Mutating a minibinder against a Rieske domain-containing protein

The target was a Rieske domain-containing protein from Pteriomorphia.

Target sequence: MAEPRDVPKPEVEEENKWRYVGEVKELNKKKCHHVHAKSGKKYDVALFCDEGKFYAISAWCSHMGGPLYHGQIEDYNGRCHVMCPWHAYMFDLKTGTNDLGLQQDIYEIKFEKGQLYIQHDSELSLGSYVITCPVK

Starting binder sequence: GILREELKEELRRIFDSPSKKERRRRLRDFFVRYREEHSHNPYFGYMYRALRAAVDTGRRDLFERILQ

All structures and binding changes described here are computed predictions, not experimental observations.

With R35->Y and P42->A introduced into the starting binder, the first reference, predicted affinity fell sharply. R35, in helix 2, had hydrogen-bonded to the backbone of target A88 and rested against A88 and Y89, while P42, in the following loop, had lain against target W86. The variant could not be placed reliably on the target. Tyrosine lacks arginine's flexible reach and alanine lacks proline's rigidity, so either mutation could have been responsible. Both were discarded.

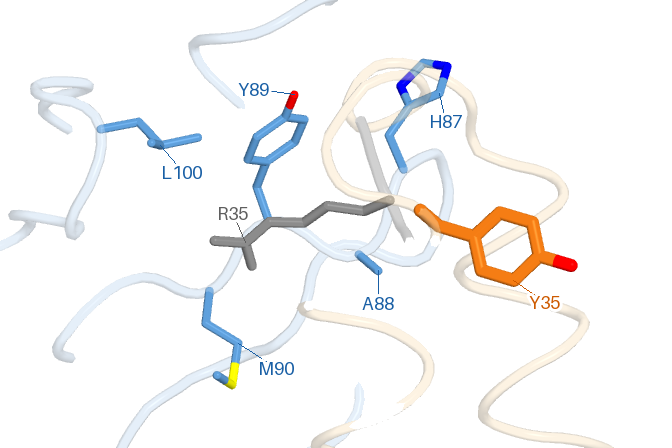
R35->Y overlaid on the earlier pose near target A88 and Y89, with the old side chain gray, the new one orange and target residues blue. Only one of the repeated predictions is pictured each time, with dashes for its possible hydrogen bonds; the text goes by what most predictions agree on, which may be fewer bonds.

With S39->Q, the binder was predicted to hold the target more firmly. The loop serine had made only a backbone hydrogen bond, to target H87. Glutamine kept it and added hydrogen bonds to target H63 and Y89, suggesting that the longer side chain reached polar partners that serine could not. This variant became the reference.

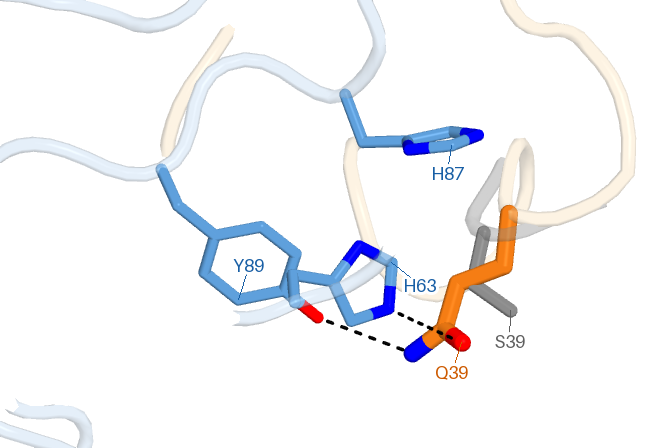
S39->Q with target H63, H87 and Y89.

When V32->I was made, the binder was expected to bind about equally well. This helix 2 residue only grazed target M83 and M90, before and after. An extra methylene apparently added little useful hydrophobic contact, and valine stayed.

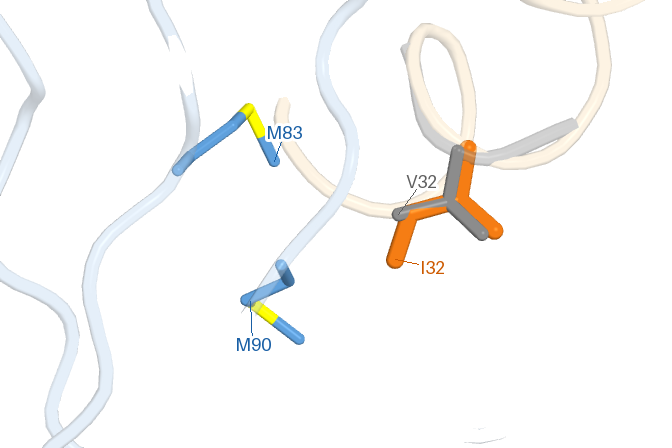
V32->I with target M83 and M90.

Against the reference, the R28->Q variant roughly tied on predicted affinity. In helix 2, R28 had rested against target E74, Y76 and M90 and hydrogen-bonded to the backbone of D75. Glutamine kept the D75 bond and the Y76 contact, hydrogen-bonded to E74 and lost M90, while binder F31 gained contact with target A88. Gains and losses seemed to cancel, and the reference was unchanged.

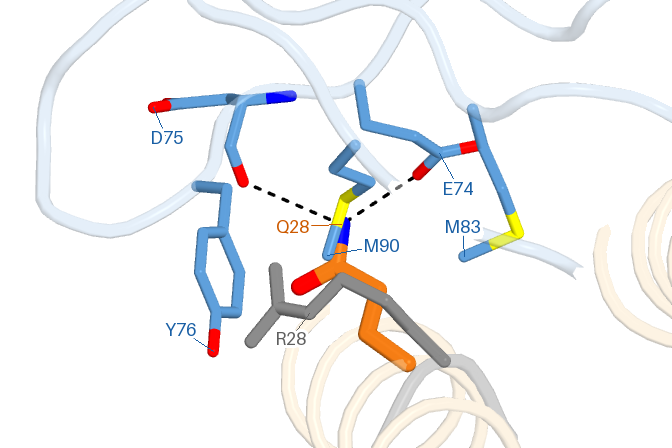
R28->Q with target E74, D75, Y76 and M90.

With R52->E introduced, modelled affinity dropped steeply. R52, in helix 3, had formed a salt bridge with target E74 and leaned against Q72. No dependable complex emerged for the variant. Reversing the charge would replace attraction to E74 with repulsion, a likely reason for the drop, and arginine was retained.

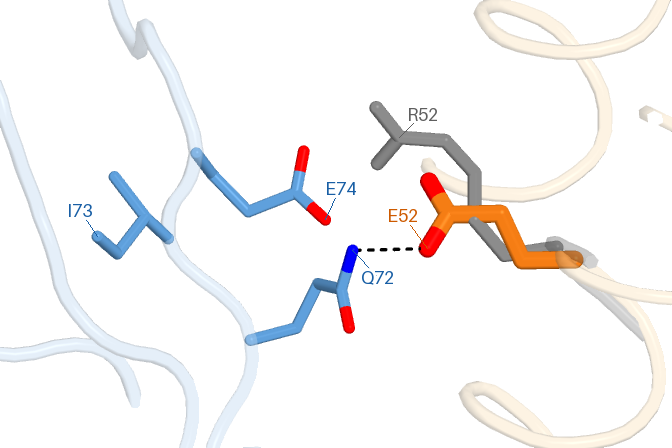
R52->E with target Q72, I73 and E74.

With N41->T and R49->Y, the binder held the target more firmly in the prediction. In the loop, N41 had only brushed target W86 and H87, whereas T41 made a backbone hydrogen bond to H87. In helix 3, R49 had hydrogen-bonded to the backbone of target H70. Tyrosine instead lay across target G71, Q72, M83 and P85 and hydrogen-bonded to the backbones of Q72 and M83. Nearby, binder R52 gained a hydrogen bond to Q72 as binder Y48 lost contact with it. A broad ring with a polar tip plausibly suited this mix of nonpolar surface and exposed backbone, although the gain could not be assigned to one mutation. Both entered the reference.

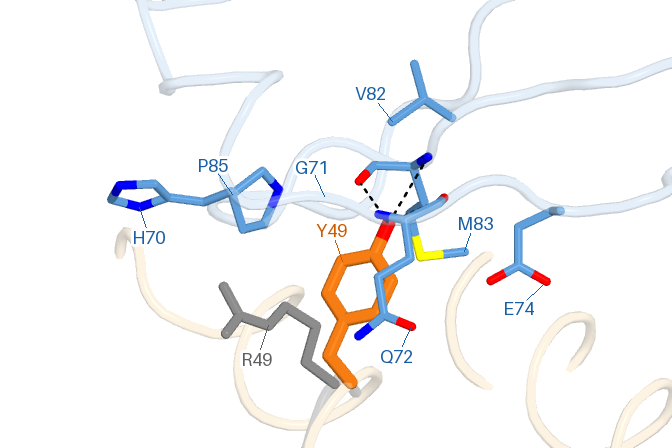
R49->Y with target H70, G71, Q72, M83 and P85.

When V32->I, H38->L and Y49->R were made together, the binder was expected to bind far worse. V32 and H38, in helix 2, had been only marginally in touch with target M83 and H87, respectively, while Y49 had covered the patch around Q72 and P85. The variant's position on the target was uncertain. Losing tyrosine probably cost something, but earlier designs had docked with R49, and I32 had been harmless alone, so H38->L or the combination may also have mattered. None was kept.

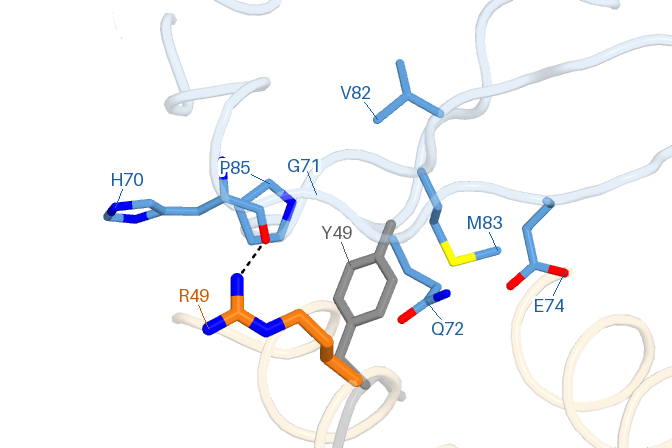
Y49->R with target G71, Q72, M83 and P85.

Against the reference, the variant with Q39->G, Y46->F and Y49->R lost heavily on predicted affinity. Y46, in helix 3, had hydrogen-bonded to target H70, nestled against H70, P85 and W86, and bonded backbone to backbone with P85. Phenylalanine lacks its hydroxyl, glycine cannot reach target H63 or Y89 as Q39 had, and arginine removed the ring at position 49. No convincing pose was found, perhaps because several anchors weakened at once, and the reference stood.

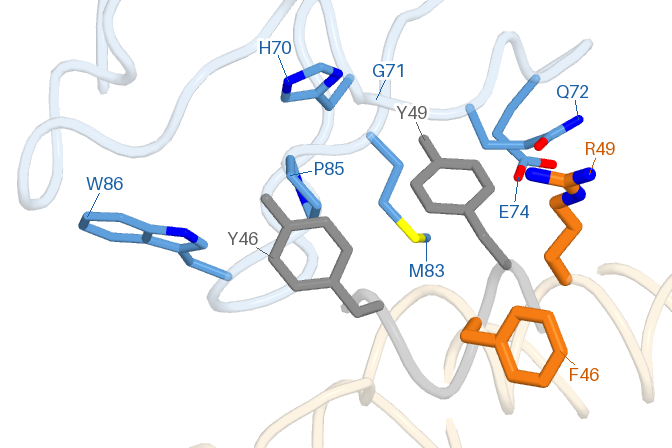
Y49->R and Y46->F with target H70, Q72, M83, P85 and W86.

With R28->Q introduced again, now alongside Q39, T41 and Y49, predicted affinity rose. In this reference, R28 had merely rested against target Y76 and M90. Glutamine kept the Y76 contact and hydrogen-bonded to target E74 and the backbone of D75. Binder Y43 also gained a backbone bond with target W86 and binder R52 a bond to the backbone of target I73, while binder R35 lost its bond to target A88. Arginine had been doing less here than in the earlier reference, which may explain why the same mutation now helped. Q28 was carried forward.

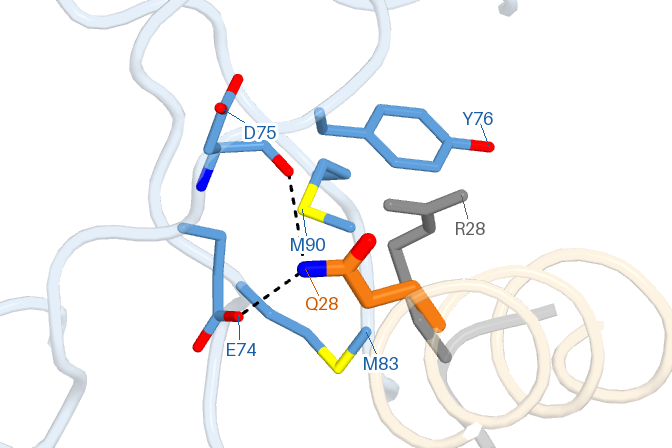
R28->Q with target E74, D75, Y76 and M90.

With R52->I and G58->K, the binder was predicted to hold the target much less firmly. Despite lying near the like charge of target K31, R52 had paired with target E74 and hydrogen-bonded to Q72 and the backbone of I73. Isoleucine made no lasting contact, and neither residue at loop position 58 engaged the target. Binder E36 also lost its hydrogen bond to target Y89, and binder Q39 its bond to target H63 and its close fit against Y89. Removing arginine's polar network was the likelier cause, consistent with R52->E, but it was not isolated. Both mutations were dropped.

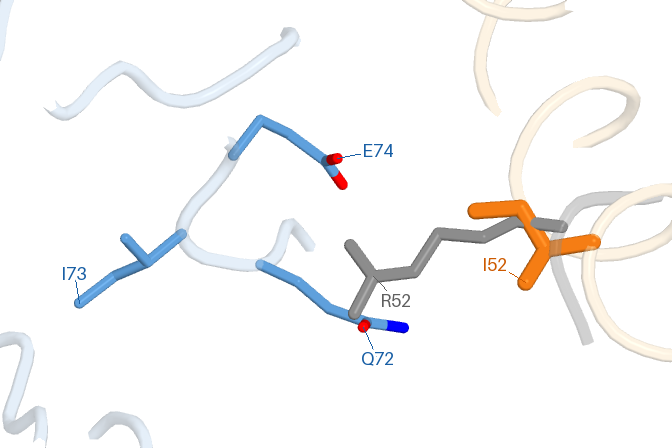
R52->I with target Q72, I73 and E74.

When Y48->F and R52->P were made, the binder was expected to bind far worse. Y48, in helix 3, had hydrogen-bonded to target E74 and sat against E74 and M83. The variant had no trustworthy placement. Together the mutations removed a hydroxyl and a positive charge directed at E74, and proline may also have distorted the helix. Their separate costs remained unknown, and neither was kept.

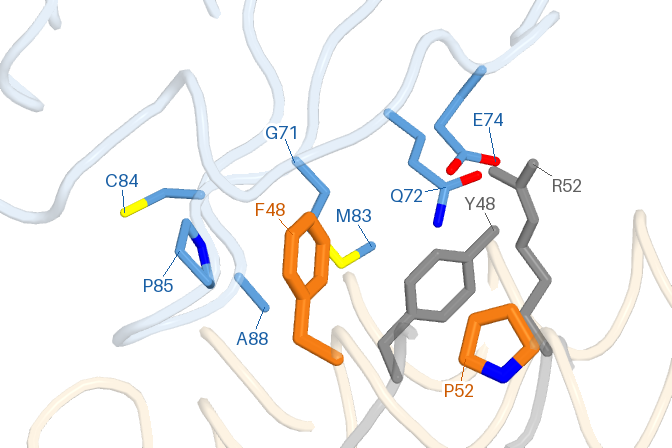
Y48->F and R52->P overlaid on the earlier pose near target Q72, E74 and M83.

Against the reference, the Y49->P variant lost by a wide margin on computed affinity, and no well-defined complex was obtained. Proline could neither span target G71, Q72, M83 and P85 nor supply tyrosine's hydroxyl. It also lacks the backbone NH that a helix needs, so the result may reflect damage to helix 3 as much as lost contacts. Y49 stayed.

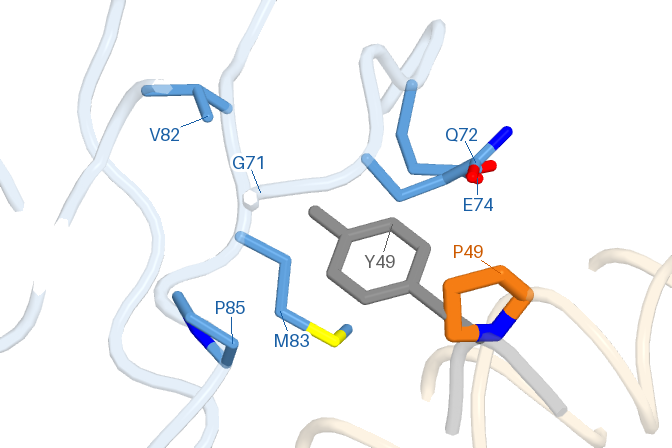
Y49->P with target G71, Q72, M83 and P85.

With D29->E and F44->I introduced, predicted affinity fell. D29, in helix 2, had just skimmed target Y76, and glutamate made no lasting contact. At the start of helix 3, isoleucine preserved F44's backbone bond with target W86 and its contact with H87, but no longer reached A88. Elsewhere, binder F31 left target M83, R35 lost a salt bridge with target D99, and E36 lost its bond to target Y89. A restored bond from R35 to A88 and new contact between binder Y43 and W86 apparently did not compensate. The smaller, branched side chain may have filled the site less well than the ring, though it was not tested alone. Neither mutation was adopted.

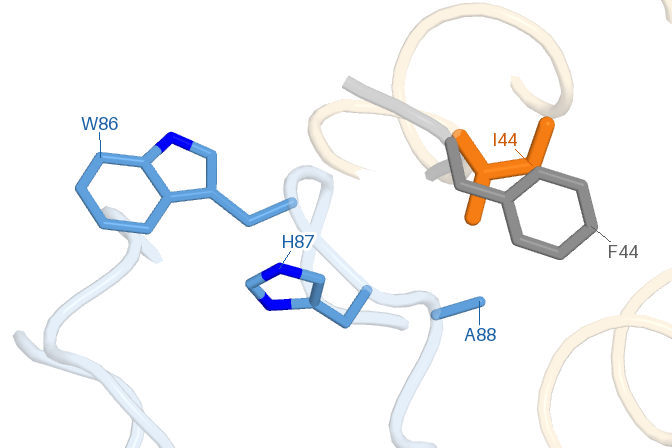
F44->I with target W86, H87 and A88.

With D29->V, the binder held the target about as firmly in the model. The faint contact with target Y76 disappeared, as did the bond from binder R52 to the backbone of target I73. This tolerance suggested that position 29 contributed little, and pointed tentatively to F44->I as the cause of the preceding loss. The reference kept D29.

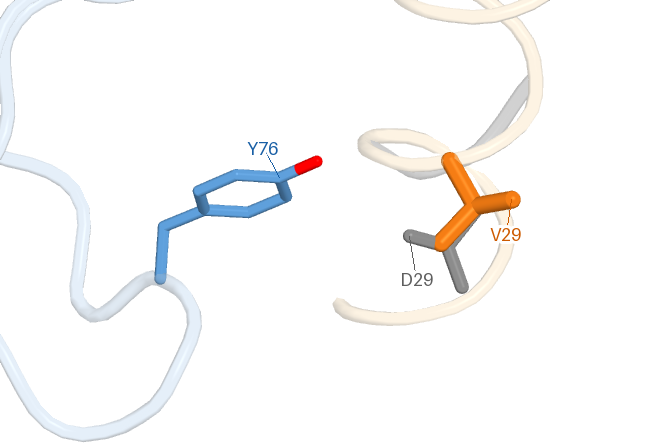
D29->V with target Y76.

When D16->E, R33->K and T41->Y were made, the binder was expected to bind better. Positions 16, in helix 1, and 33, in helix 2, had no persistent contact with the target in either form, and Y41, like T41 in this reference, only brushed target W86 and H87. Binder Q39 lost its close fit against target Y89, and binder Y43 its backbone bond with W86. The contacts did not explain the gain. All three mutations joined the reference.

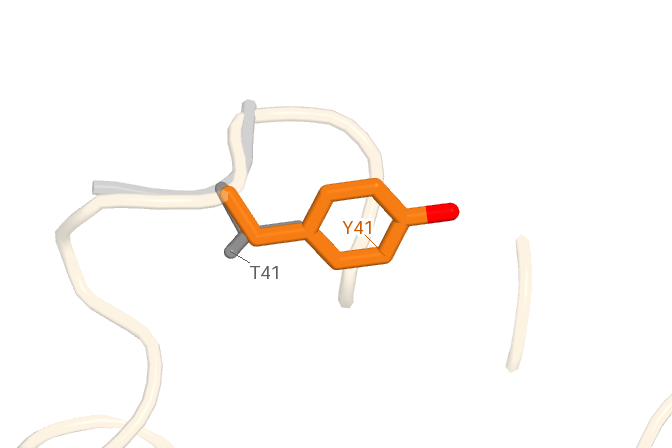
T41->Y, with no target residue close enough to be drawn.

Against the reference, the G45->L variant lost badly on predicted affinity. G45, in helix 3, had hydrogen-bonded backbone to backbone with target P85 and W86. With leucine, the binder could not be docked with any certainty. Such a close approach of main chains probably left no room for a bulky side chain, and glycine was retained.

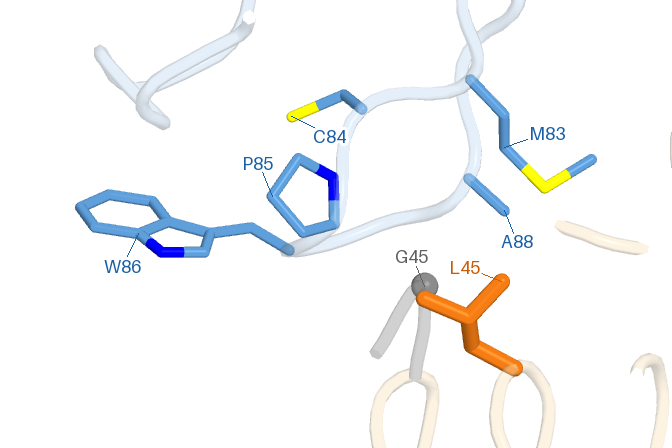
G45->L with target M83, P85, W86 and A88.

With F31->H and Y43->W introduced, modelled affinity declined. In helix 2, H31 still lay against target M83 as F31 had, and in the loop W43, like Y43, only grazed target P85 and W86. The contacts therefore offered no clear explanation. A more polar ring may have suited methionine less well, but tryptophan's bulk could also have mattered. Both were set aside.

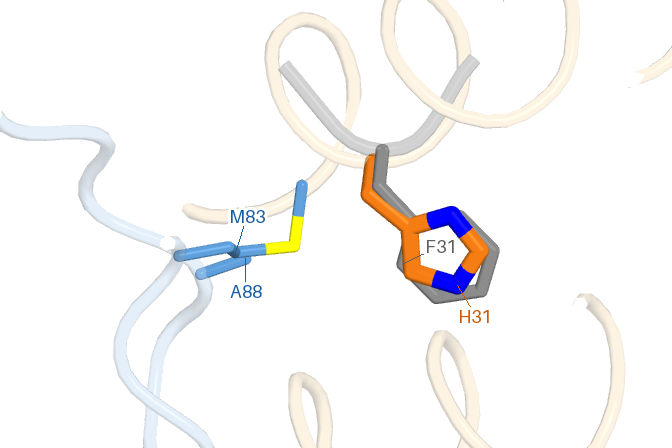
F31->H with target M83 and A88.

With R25->K and Y46->L, the binder was predicted to hold the target less firmly. Leucine kept the backbone bond with target P85 but lost tyrosine's hydrogen bond to H70 and its fit against H70, P85 and W86. Binder Q39 also lost its bond to target H63. In helix 2, K25 reached target Y76 and hydrogen-bonded to N77, where R25 had made no lasting contact. Binder D29 gained a bond to Y76, and binder F31 met target A88. These additions seemingly failed to offset the loss of the tyrosine, and the reference was unchanged.

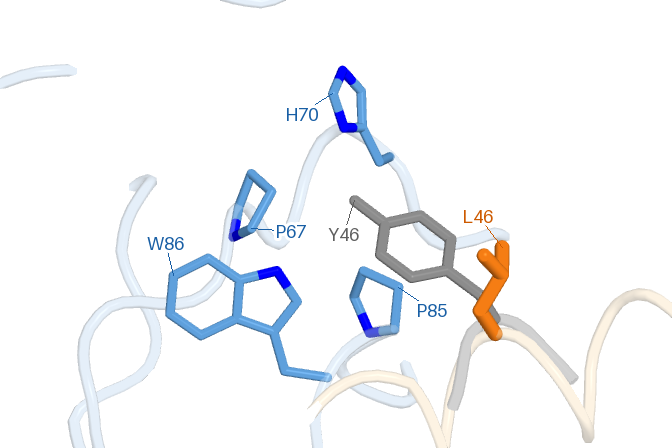
Y46->L with target P67, H70, P85 and W86.

The best design overall was thus the reference established by D16->E, R33->K and T41->Y, which also carried S39->Q, R49->Y and R28->Q. It was predicted to bind far better than the starting binder, through a confidently modelled interface.

Final binder sequence: GILREELKEELRRIFESPSKKERRRRLQDFFVKYREEHQHYPYFGYMYYALRAAVDTGRRDLFERILQ

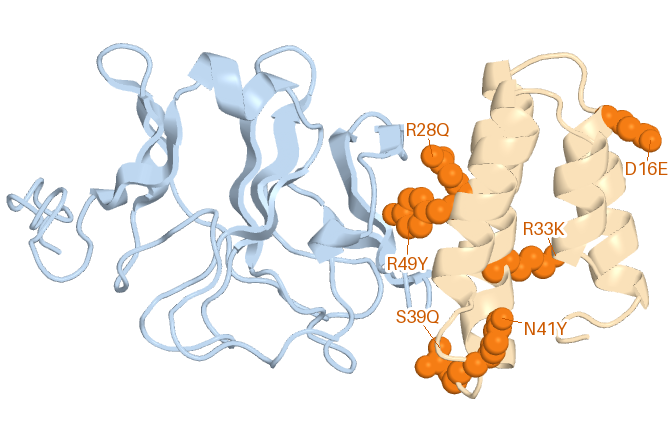
The final complex, with the target pale blue, the binder pale orange and side chains that differ from the start shown as orange spheres.

The predictions favored a binder whose helix 3 began tight against the backbone of target P85 and W86, with glycine at position 45 and aromatic side chains around it: F44 against target A88, Y46 against H70, P85 and W86, and Y49 across G71, Q72, M83 and P85. At target E74 they favored positive charges and hydrogen-bond donors, above all binder R52, joined by R24, Q28 and Y48. Along the neighboring surface, the favored design used binder Q39 to reach target H63 and Y89, E36 to bond with Y89, R35 to engage A88, Y89 and D99, and F31 to cover M83. Binder positions 29 and 32 tolerated the mutations tested there singly.

The clearest things to avoid, by these predictions, were bulk at binder position 45, a negative charge at 52 and proline within helix 3. Variants that replaced R35, stripped the hydroxyl from Y46 or Y48, or exchanged F31, F44 or Y46 for a more polar or nonaromatic residue also fared poorly, although each carried other mutations that may have shared the blame.